# Tuning a nanobody against a Leisingera alpha/beta hydrolase

The target, an alpha/beta hydrolase from an unclassified Leisingera (possibly one domain of it): MSKINTQQSISDWRILSELQGIPRASQFVMMGGEVRLVRGEQTAAPECRWLVQLHGFSARGATLRDALDSWIVIAGLSPFGMP

The starting nanobody: QVQLVESGGGLVQAGGSLRLSCAVSGRISSDESMGWFRQAPGKEREFVATITWGDGLALYADSVKGRFTISRDTAKNMVFLQMNSLKIEDTALYYCAVLRFNLDDEEIGDDNVDYWGQGTQVTVSS

A model of the two together, with the target as the first chain:
């Protein structure tokens, strides 16, 4: 577990929390976030098709908006990620 | 009334690189996206990469992530696909496209596309 990533994770989470839509998605990727659309039979359900990853947190959603919204919630619940 | 002309296709050895270009005649709105799709023999056409024209948000199919890079030059009205670490499985007819991607879309496919190019062939040999 890297302590260096905790400070960056908090700062990036705050920035992303104040964005939405395409600006949020664009900033997420510019921060090094990974966005995947998993096609085909590997997806257990439609709400799992989009995967986003940043700073050791992963989230899934049926749409990119849903996946990013979920990432905000998950990263915001981190005991080290909240100020 | 948009016309798309692809170029840069050809024959390349596995592990090699190739850069596709697409010249766009006509106006692309900041709310639109440009993208690349491909169709291998005997397979359905599939999404490869897309970039929003205004913000430059790039999204990739899982099969090309980390190897392909989409970019655009809004001043020259062009979109590019840099293809590195090419595999035999990348052999396909590659289409430039104008499309609409919404963050609420569940997938990116042919139904998103408003205009297609004629395609440029990429053949990867061993």
């Amino acid at each position: 577990m890297s302590k260096i990533n905790t400070q960056q994770s908090i700062s990036d989470w705050r920035i992303l929390s104040e964005l939405q839509g395409i600006p949020r998605a664009s900033q997420f990727v510019m921060m090094g976030g990974e966005v995947r659309l998993v096609r085909g039979e590997q997806t257990a359900a439609p709400e799992c098709r989009w995967l986003v990853q940043l700073h050791g947190f992963s989230a899934r959603g049926a749409t990119l908006r849903d996946a990013l919204d979920s990432w905000i919630v998950i990263a915001g619940l981190s005991p080290f990620g909240m100020p | 009334q948009v016309q798309l002309v692809e170029s840069g296709g050809g024959l390349v050895q596995a592990g090699g690189s190739l850069r596709l270009s697409c010249a766009v005649s006509g106006r692309i709105s900041s709310d639109e996206s440009m993208g690349w799709f491909r169709q291998a023999p005997g397979k359905e056409r599939e999404f490869v990469a897309t970039i929003t024209w205004g913000d430059g948000l790039a999204l990739y199919a899982d099969s090309v992530k980390g190897r392909f890079t989409i970019s655009r030059d809004t001043a020259k009205n062009m979109v590019f696909l840099q293809m590195n670490s090419l595999k035999i499985e990348d052999t396909a007819l590659y289409y430039c496209a104008v499309l609409r991607f919404n963050l609420d879309d569940e997938e990116i496919g042919d139904d998103n596309v408003d205009y297609w190019g004629q395609g440029t062939q990429v053949t990867v040999s061993s």

On the target, the site spans a helical patch (Ile22, Ala25, Ser26, Val29), a strand surface (Val35, Leu37, Trp50) and the start of another helix (Leu64), with Arg36, Arg49 and Arg65 around it. The binder meets it through CDR2, CDR3 and nearby framework. Numbering is sequential along each chain, not an antibody scheme.

Every structure and outcome here is computed, with no assay behind it. Each candidate adds binder mutations to the current lead and is compared with it.

## Around target Arg65 and Ile22

With F101L+L103D+D104Y, computed binding goes down sharply, and the model cannot place the binder reliably. In the starting design, binder Leu103 nestles against target Gly21, Ile22 and Leu64, while Asp104 forms a salt bridge with target Arg65. Putting a charge in that greasy spot and removing its neighbor's could both be costly.

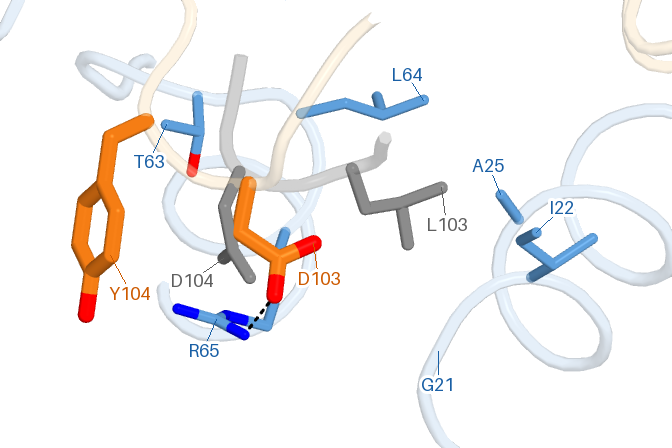
L103D and D104Y near target Ile22, Leu64 and Arg65, with old side chains gray, new ones orange and target residues blue. Dashes in these pictures mark polar contacts in a single prediction; the text follows the consensus of the predictions, so the two can differ.

D55N+N102D+E106R ranks about level, so the lead stays. Binder position 55 trades target Ile22 for Ser26, and 102 loses a faint contact with target Arg65. Position 106 still hydrogen-bonds to target Trp50 through its backbone, which may explain why a charge reversal is tolerated.

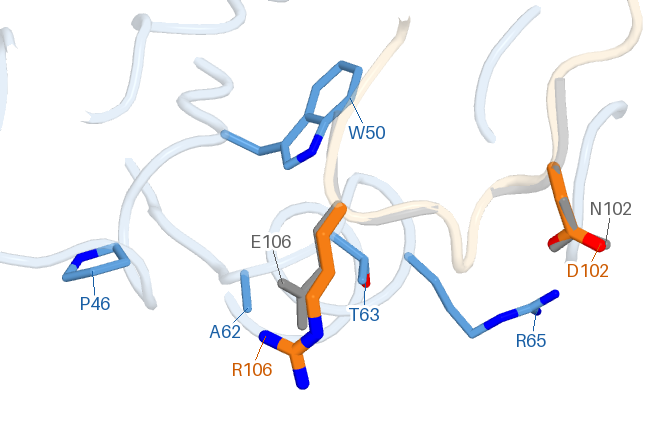
E106R and N102D near target Trp50, Thr63 and Arg65.

T52N+D55N+N112R comes out far behind in the prediction, with no dependable binding geometry. D55N is tolerated in the previous candidate, so suspicion falls on the others. Yet binder Thr52 only grazes target Ile22 and Asn112 has no stable partner, so the contacts offer little explanation.

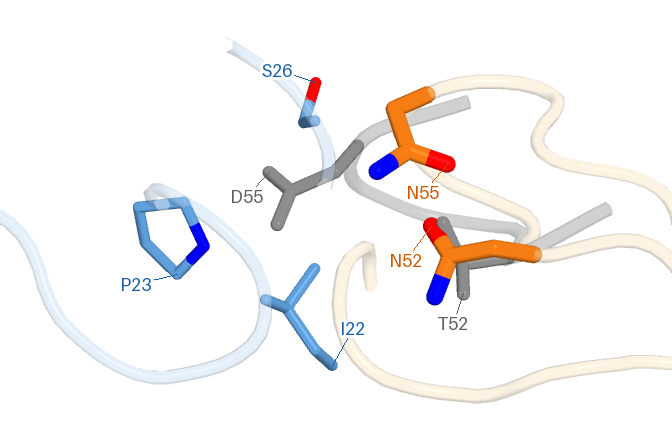
D55N and T52N near target Ile22, Pro23 and Ser26.

L59H+D104K+I108D ranks much lower, its placement uncertain. Binder Leu59 covers target Val35 and Leu64, and Ile108 leans on target Trp50; both become polar. Lys104 would also bring a positive charge toward target Arg65.

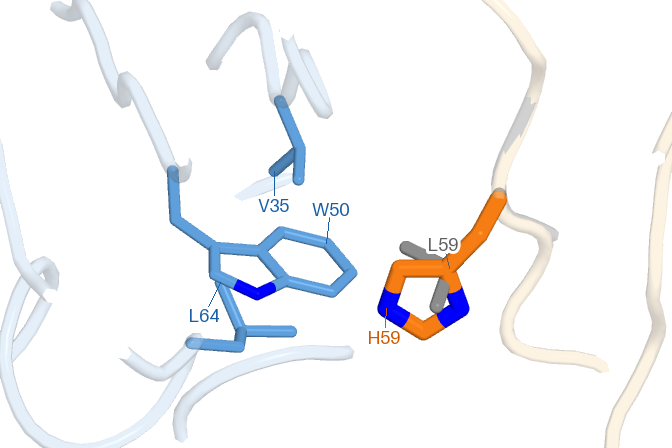
L59H, overlaid on the lead's pose, near target Val35, Trp50 and Leu64.

E32Y+D55L+D114L leaves the prediction essentially unchanged and is not kept. Binder positions 32 and 114 have no lasting target contact before or after. Leu55 adds target Pro23 to its Ile22 contact, while binder Lys65 stops resting against target Glu34.

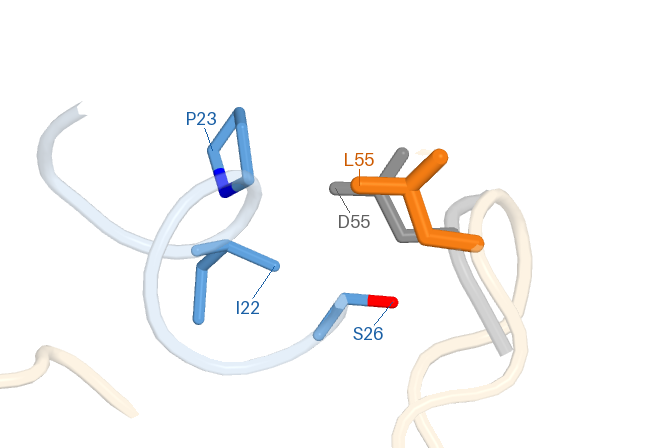
D55L near target Ile22, Pro23 and Ser26.

## The surface from target Ala25 to Trp50

With L57F+F101W+E106P, the modelled interface improves, and this becomes the current lead. Binder Phe57 keeps target Ala25 and Ser26, gives up Val29 and reaches Ile22 and Leu64. Trp101 still lies against target Trp50 and Leu64, and Pro106 retains the backbone bond to Trp50. Larger rings and a stiffer loop plausibly help, though their shares cannot be separated.

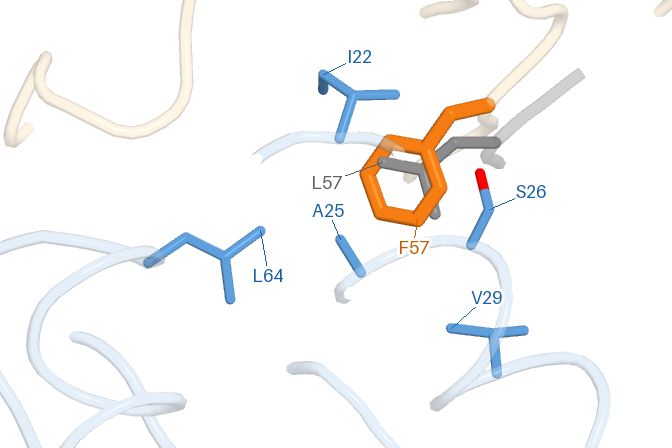
L57F near target Ile22, Ala25, Ser26, Val29 and Leu64.

F57Y+L103I+I108K is computed to be strongly unfavorable, and no clear pose emerges. Binder Leu103 makes backbone-to-backbone hydrogen bonds with target Leu64 and Arg65, which a beta-branched residue might disturb. Lys108 puts a charge where isoleucine meets target Leu37 and Trp50, and Tyr57 adds a hydroxyl to a largely nonpolar contact.

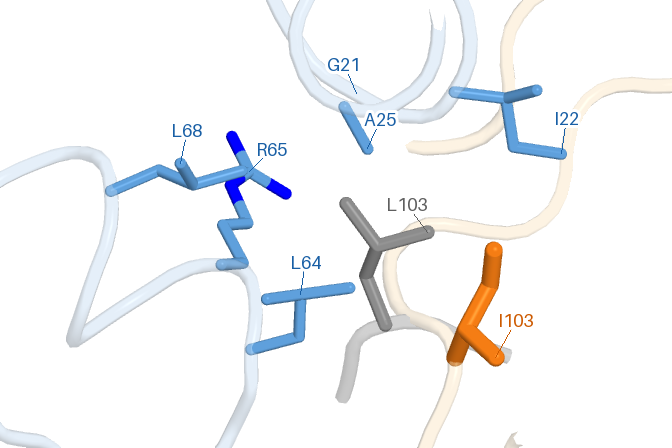
L103I near target Gly21, Ile22, Leu64 and Arg65.

D55G+L59F+D110E comes out ahead in the prediction and takes over as lead. Where binder Leu59 touches target Val35 and Trp50, phenylalanine also spans Arg36 and Leu37, suggesting that a flat ring suits this strand surface. Gly55 largely releases target Ile22, which binder Thr52 now meets. Position 110 stays out of contact.

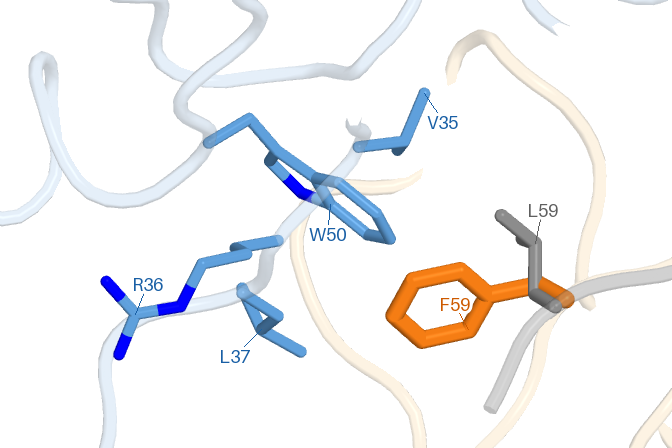
L59F near target Val35, Arg36, Leu37 and Trp50.

For F59G+D104N+D105S, the modelled interface deteriorates badly, leaving the binder's position unresolved. Glycine removes the ring from the target's strands, and Asn104 lacks the charge that pairs with target Arg65. Binder Asp105 only skims target Trp50 and Thr63, so it seems a lesser suspect.

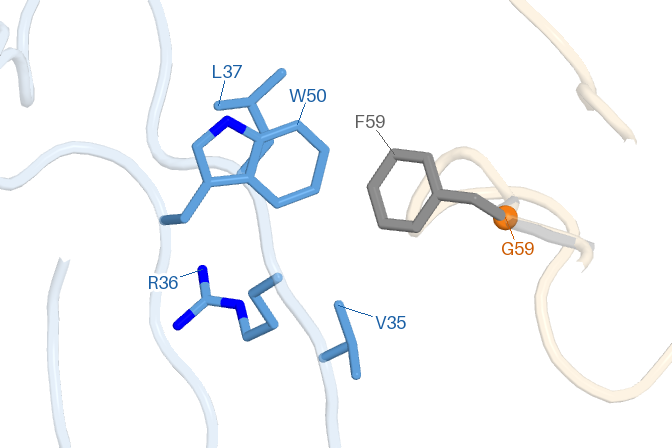
F59G, overlaid on the lead's pose, near target Val35, Arg36, Leu37 and Trp50.

## CDR3 along target Arg49 and Leu64

D104N+P106A+E107Q ranks far lower. The amides at binder 104 and 107 merely brush target Arg65 and Arg49, where the acids form salt bridges, and binder Asp62 loses its bridge to target Arg36. Ala106 keeps the backbone bond but leaves target Thr63. Lost charge pairing is the likeliest cause.

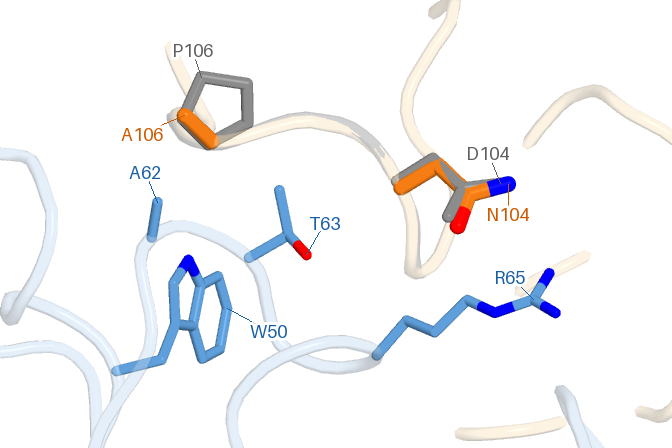
P106A and D104N near target Trp50, Thr63 and Arg65.

Computed binding drops steeply with G54P+L103Y+I108V, and the model finds no convincing arrangement. Tyrosine may be too large for binder Leu103's niche by target Gly21, Ile22 and Leu64. Valine shortens the side chain against target Trp50, and Pro54 constrains CDR2 next to target Ile22.

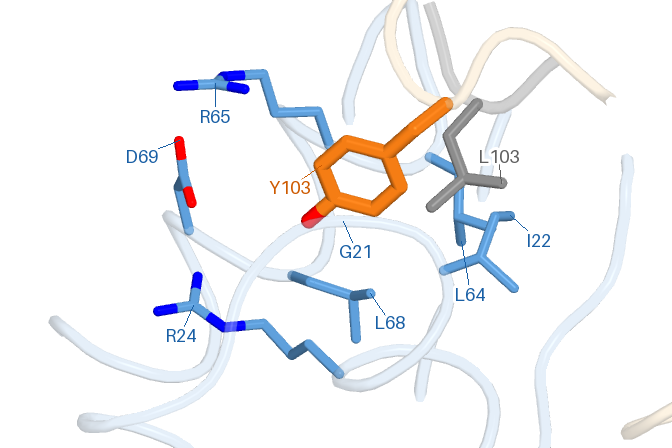
L103Y near target Gly21, Ile22, Leu64 and Arg65.

F59L+N102S+P106D comes out behind in the prediction. Binder Leu59 holds target Val35 and Trp50 but no longer reaches Arg36 or Leu37, consistent with the ring's extra coverage mattering. Asp106 keeps the backbone bond while losing target Thr63, and position 102 remains unengaged.

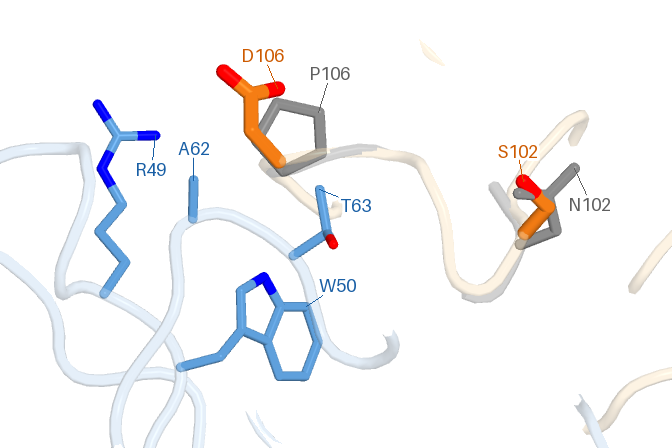
P106D and N102S near target Arg49, Trp50 and Thr63.

## CDR2 between the helix and the strands

T52S+F59R+W101F ranks much lower, with no trustworthy pose. Binder Arg59 would place a positive charge on nonpolar strand residues beside target Arg36. Ser52 and Phe101 also offer less surface to target Ile22 and Trp50, respectively.

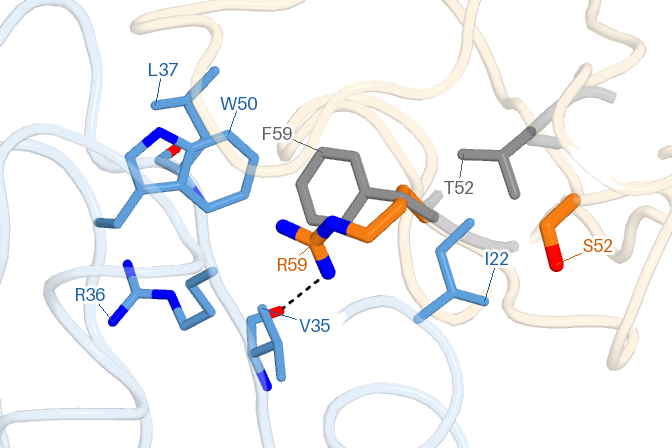
F59R and T52S near target Ile22, Val35, Arg36 and Trp50.

T52Y+G55Y+F57S is computed to be highly unfavorable, and the docking is indeterminate. Serine cannot match binder Phe57's coverage of target Ala25, Ser26, Val29 and Leu64. The new tyrosines may meanwhile crowd target Ile22.

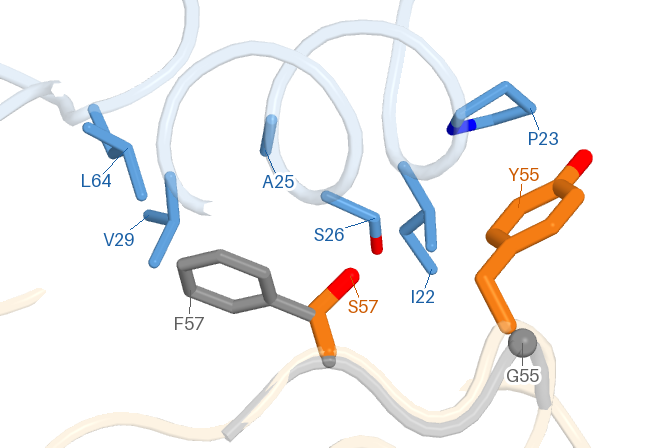
F57S and G55Y, overlaid on the lead's pose, near target Ile22, Ala25, Val29 and Leu64.

With F57L+F59Y+D104R, computed binding falls a long way and the pose is unclear. Binder Arg104 replaces attraction to target Arg65 with likely repulsion. Leu57 also shrinks the side chain on the target helix and Tyr59 adds a hydroxyl over the strands, so neither can be cleared.

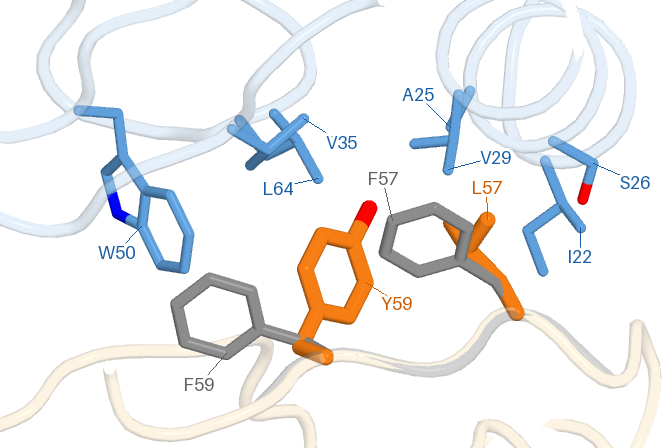
F59Y and F57L, overlaid on the lead's pose, near target Ala25, Val29, Val35 and Trp50.

## The rim, from target Ile22 to Arg39

T52I+D105Q+E107D ranks higher and becomes the current lead. The mutated positions keep their partners: binder Ile52 meets target Ile22, Gln105 skims target Trp50 and Thr63, and Asp107 bridges to target Arg49. Binder Trp101 regains a contact with target Leu64. A more hydrophobic partner for Ile22 may help, but the contacts say little about the gain.

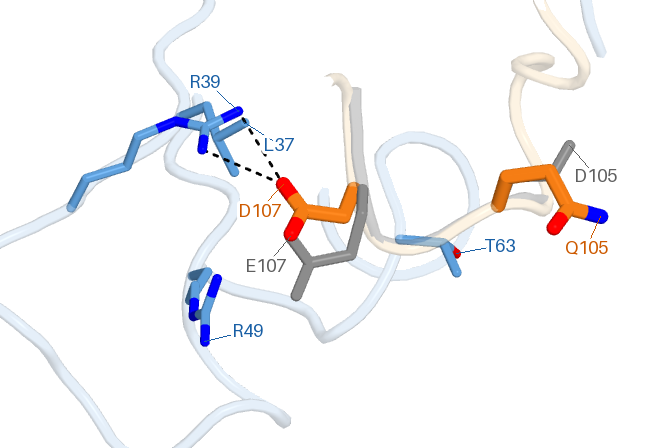
E107D and D105Q near target Leu37, Arg39, Arg49 and Thr63.

The modelled interface deteriorates greatly with F59L+D107E+I108P. Binder Leu59 retains only target Trp50, and Trp101 loses target Leu64. Glu107 still pairs with target Arg49, and Pro108 preserves both the backbone bond to target Arg39 and the Trp50 contact. The visible losses point toward position 59, though it is not tested alone.

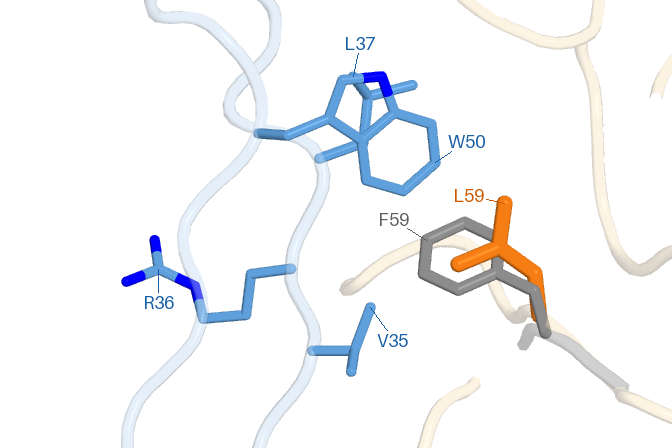
F59L near target Val35, Arg36, Leu37 and Trp50.

D104S+P106N+I108D comes out far behind in the prediction, without a settled pose. Binder Ser104 cannot form the salt bridge to target Arg65, Asp108 sets a charge against target Trp50, and Asn106 gives up proline's rigidity.

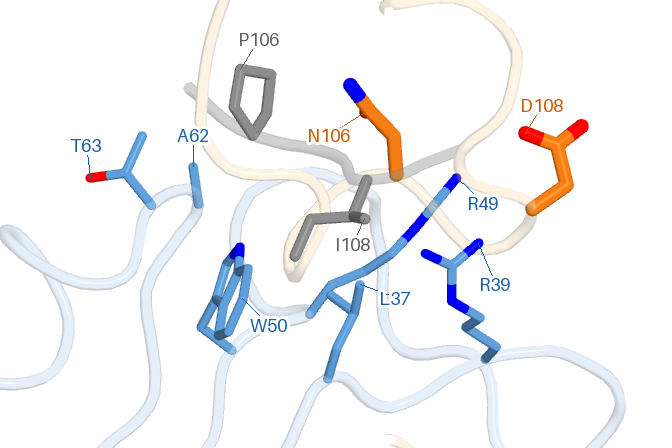
P106N and I108D, overlaid on the lead's pose, near target Arg39, Arg49, Trp50 and Thr63.

I52Y+D104T+I108L ranks far lower, and the binder's placement is doubtful. Threonine removes the acid facing target Arg65, while tyrosine may overfill the space by target Ile22. Leu108 stays hydrophobic but presents a different shape to target Trp50.

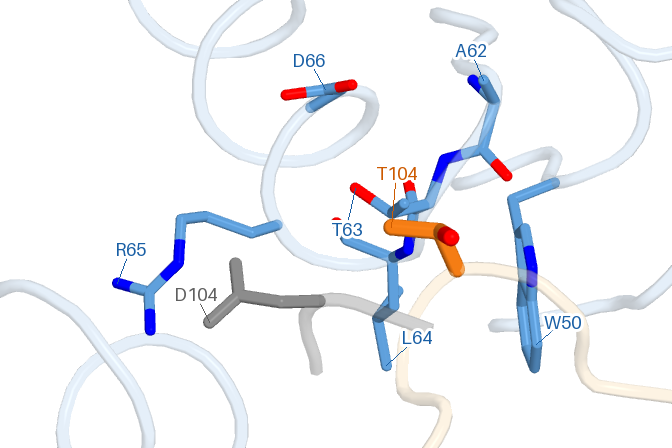
D104T, overlaid on the lead's pose, near target Thr63, Leu64 and Arg65.

## What this target wants

The best design carries T52I+D55G+L57F+L59F+F101W+D105Q+E106P+E107D+D110E. It ranks far above the start, and its interface is predicted with confidence.

Its sequence: QVQLVESGGGLVQAGGSLRLSCAVSGRISSDESMGWFRQAPGKEREFVATIIWGGGFAFYADSVKGRFTISRDTAKNMVFLQMNSLKIEDTALYYCAVLRWNLDQPDIGEDNVDYWGQGTQVTVSS

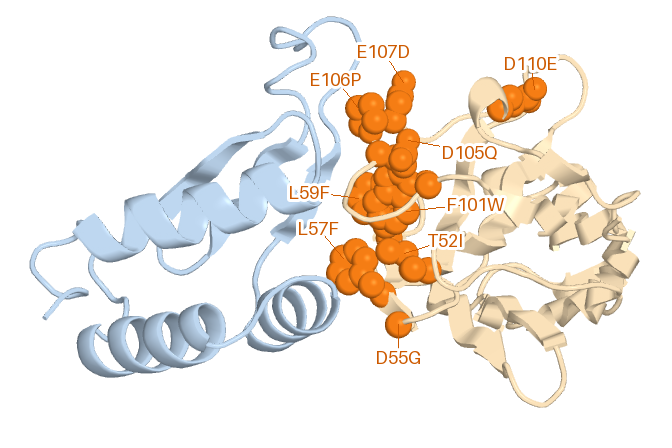
The final complex, with the target pale blue, the binder pale orange and side chains that differ from the start as orange spheres.

The predictions favor a hydrophobic center on the binder: Phe57 against the target helix, Phe59 across the strands from Val35 to Trp50, and Trp101 on target Trp50 and Leu64. Aliphatic side chains complete it, with Ile52 and Leu103 at target Ile22 and Ile108 at target Trp50. Binder positions 103, 106 and 108 also supply backbone hydrogen bonds, so the shape of CDR3 probably matters too.

Around that center, the predictions favor acids facing the target's arginines: binder Asp104 to Arg65, Asp107 to Arg49 and Asp62 to Arg36. Every candidate that replaces Asp104, Leu103 or Ile108 ranks far lower, though always alongside other mutations. The modelled results argue against neutralizing or reversing those acids, shrinking the rings at 57 and 59, or putting charge into the hydrophobic center.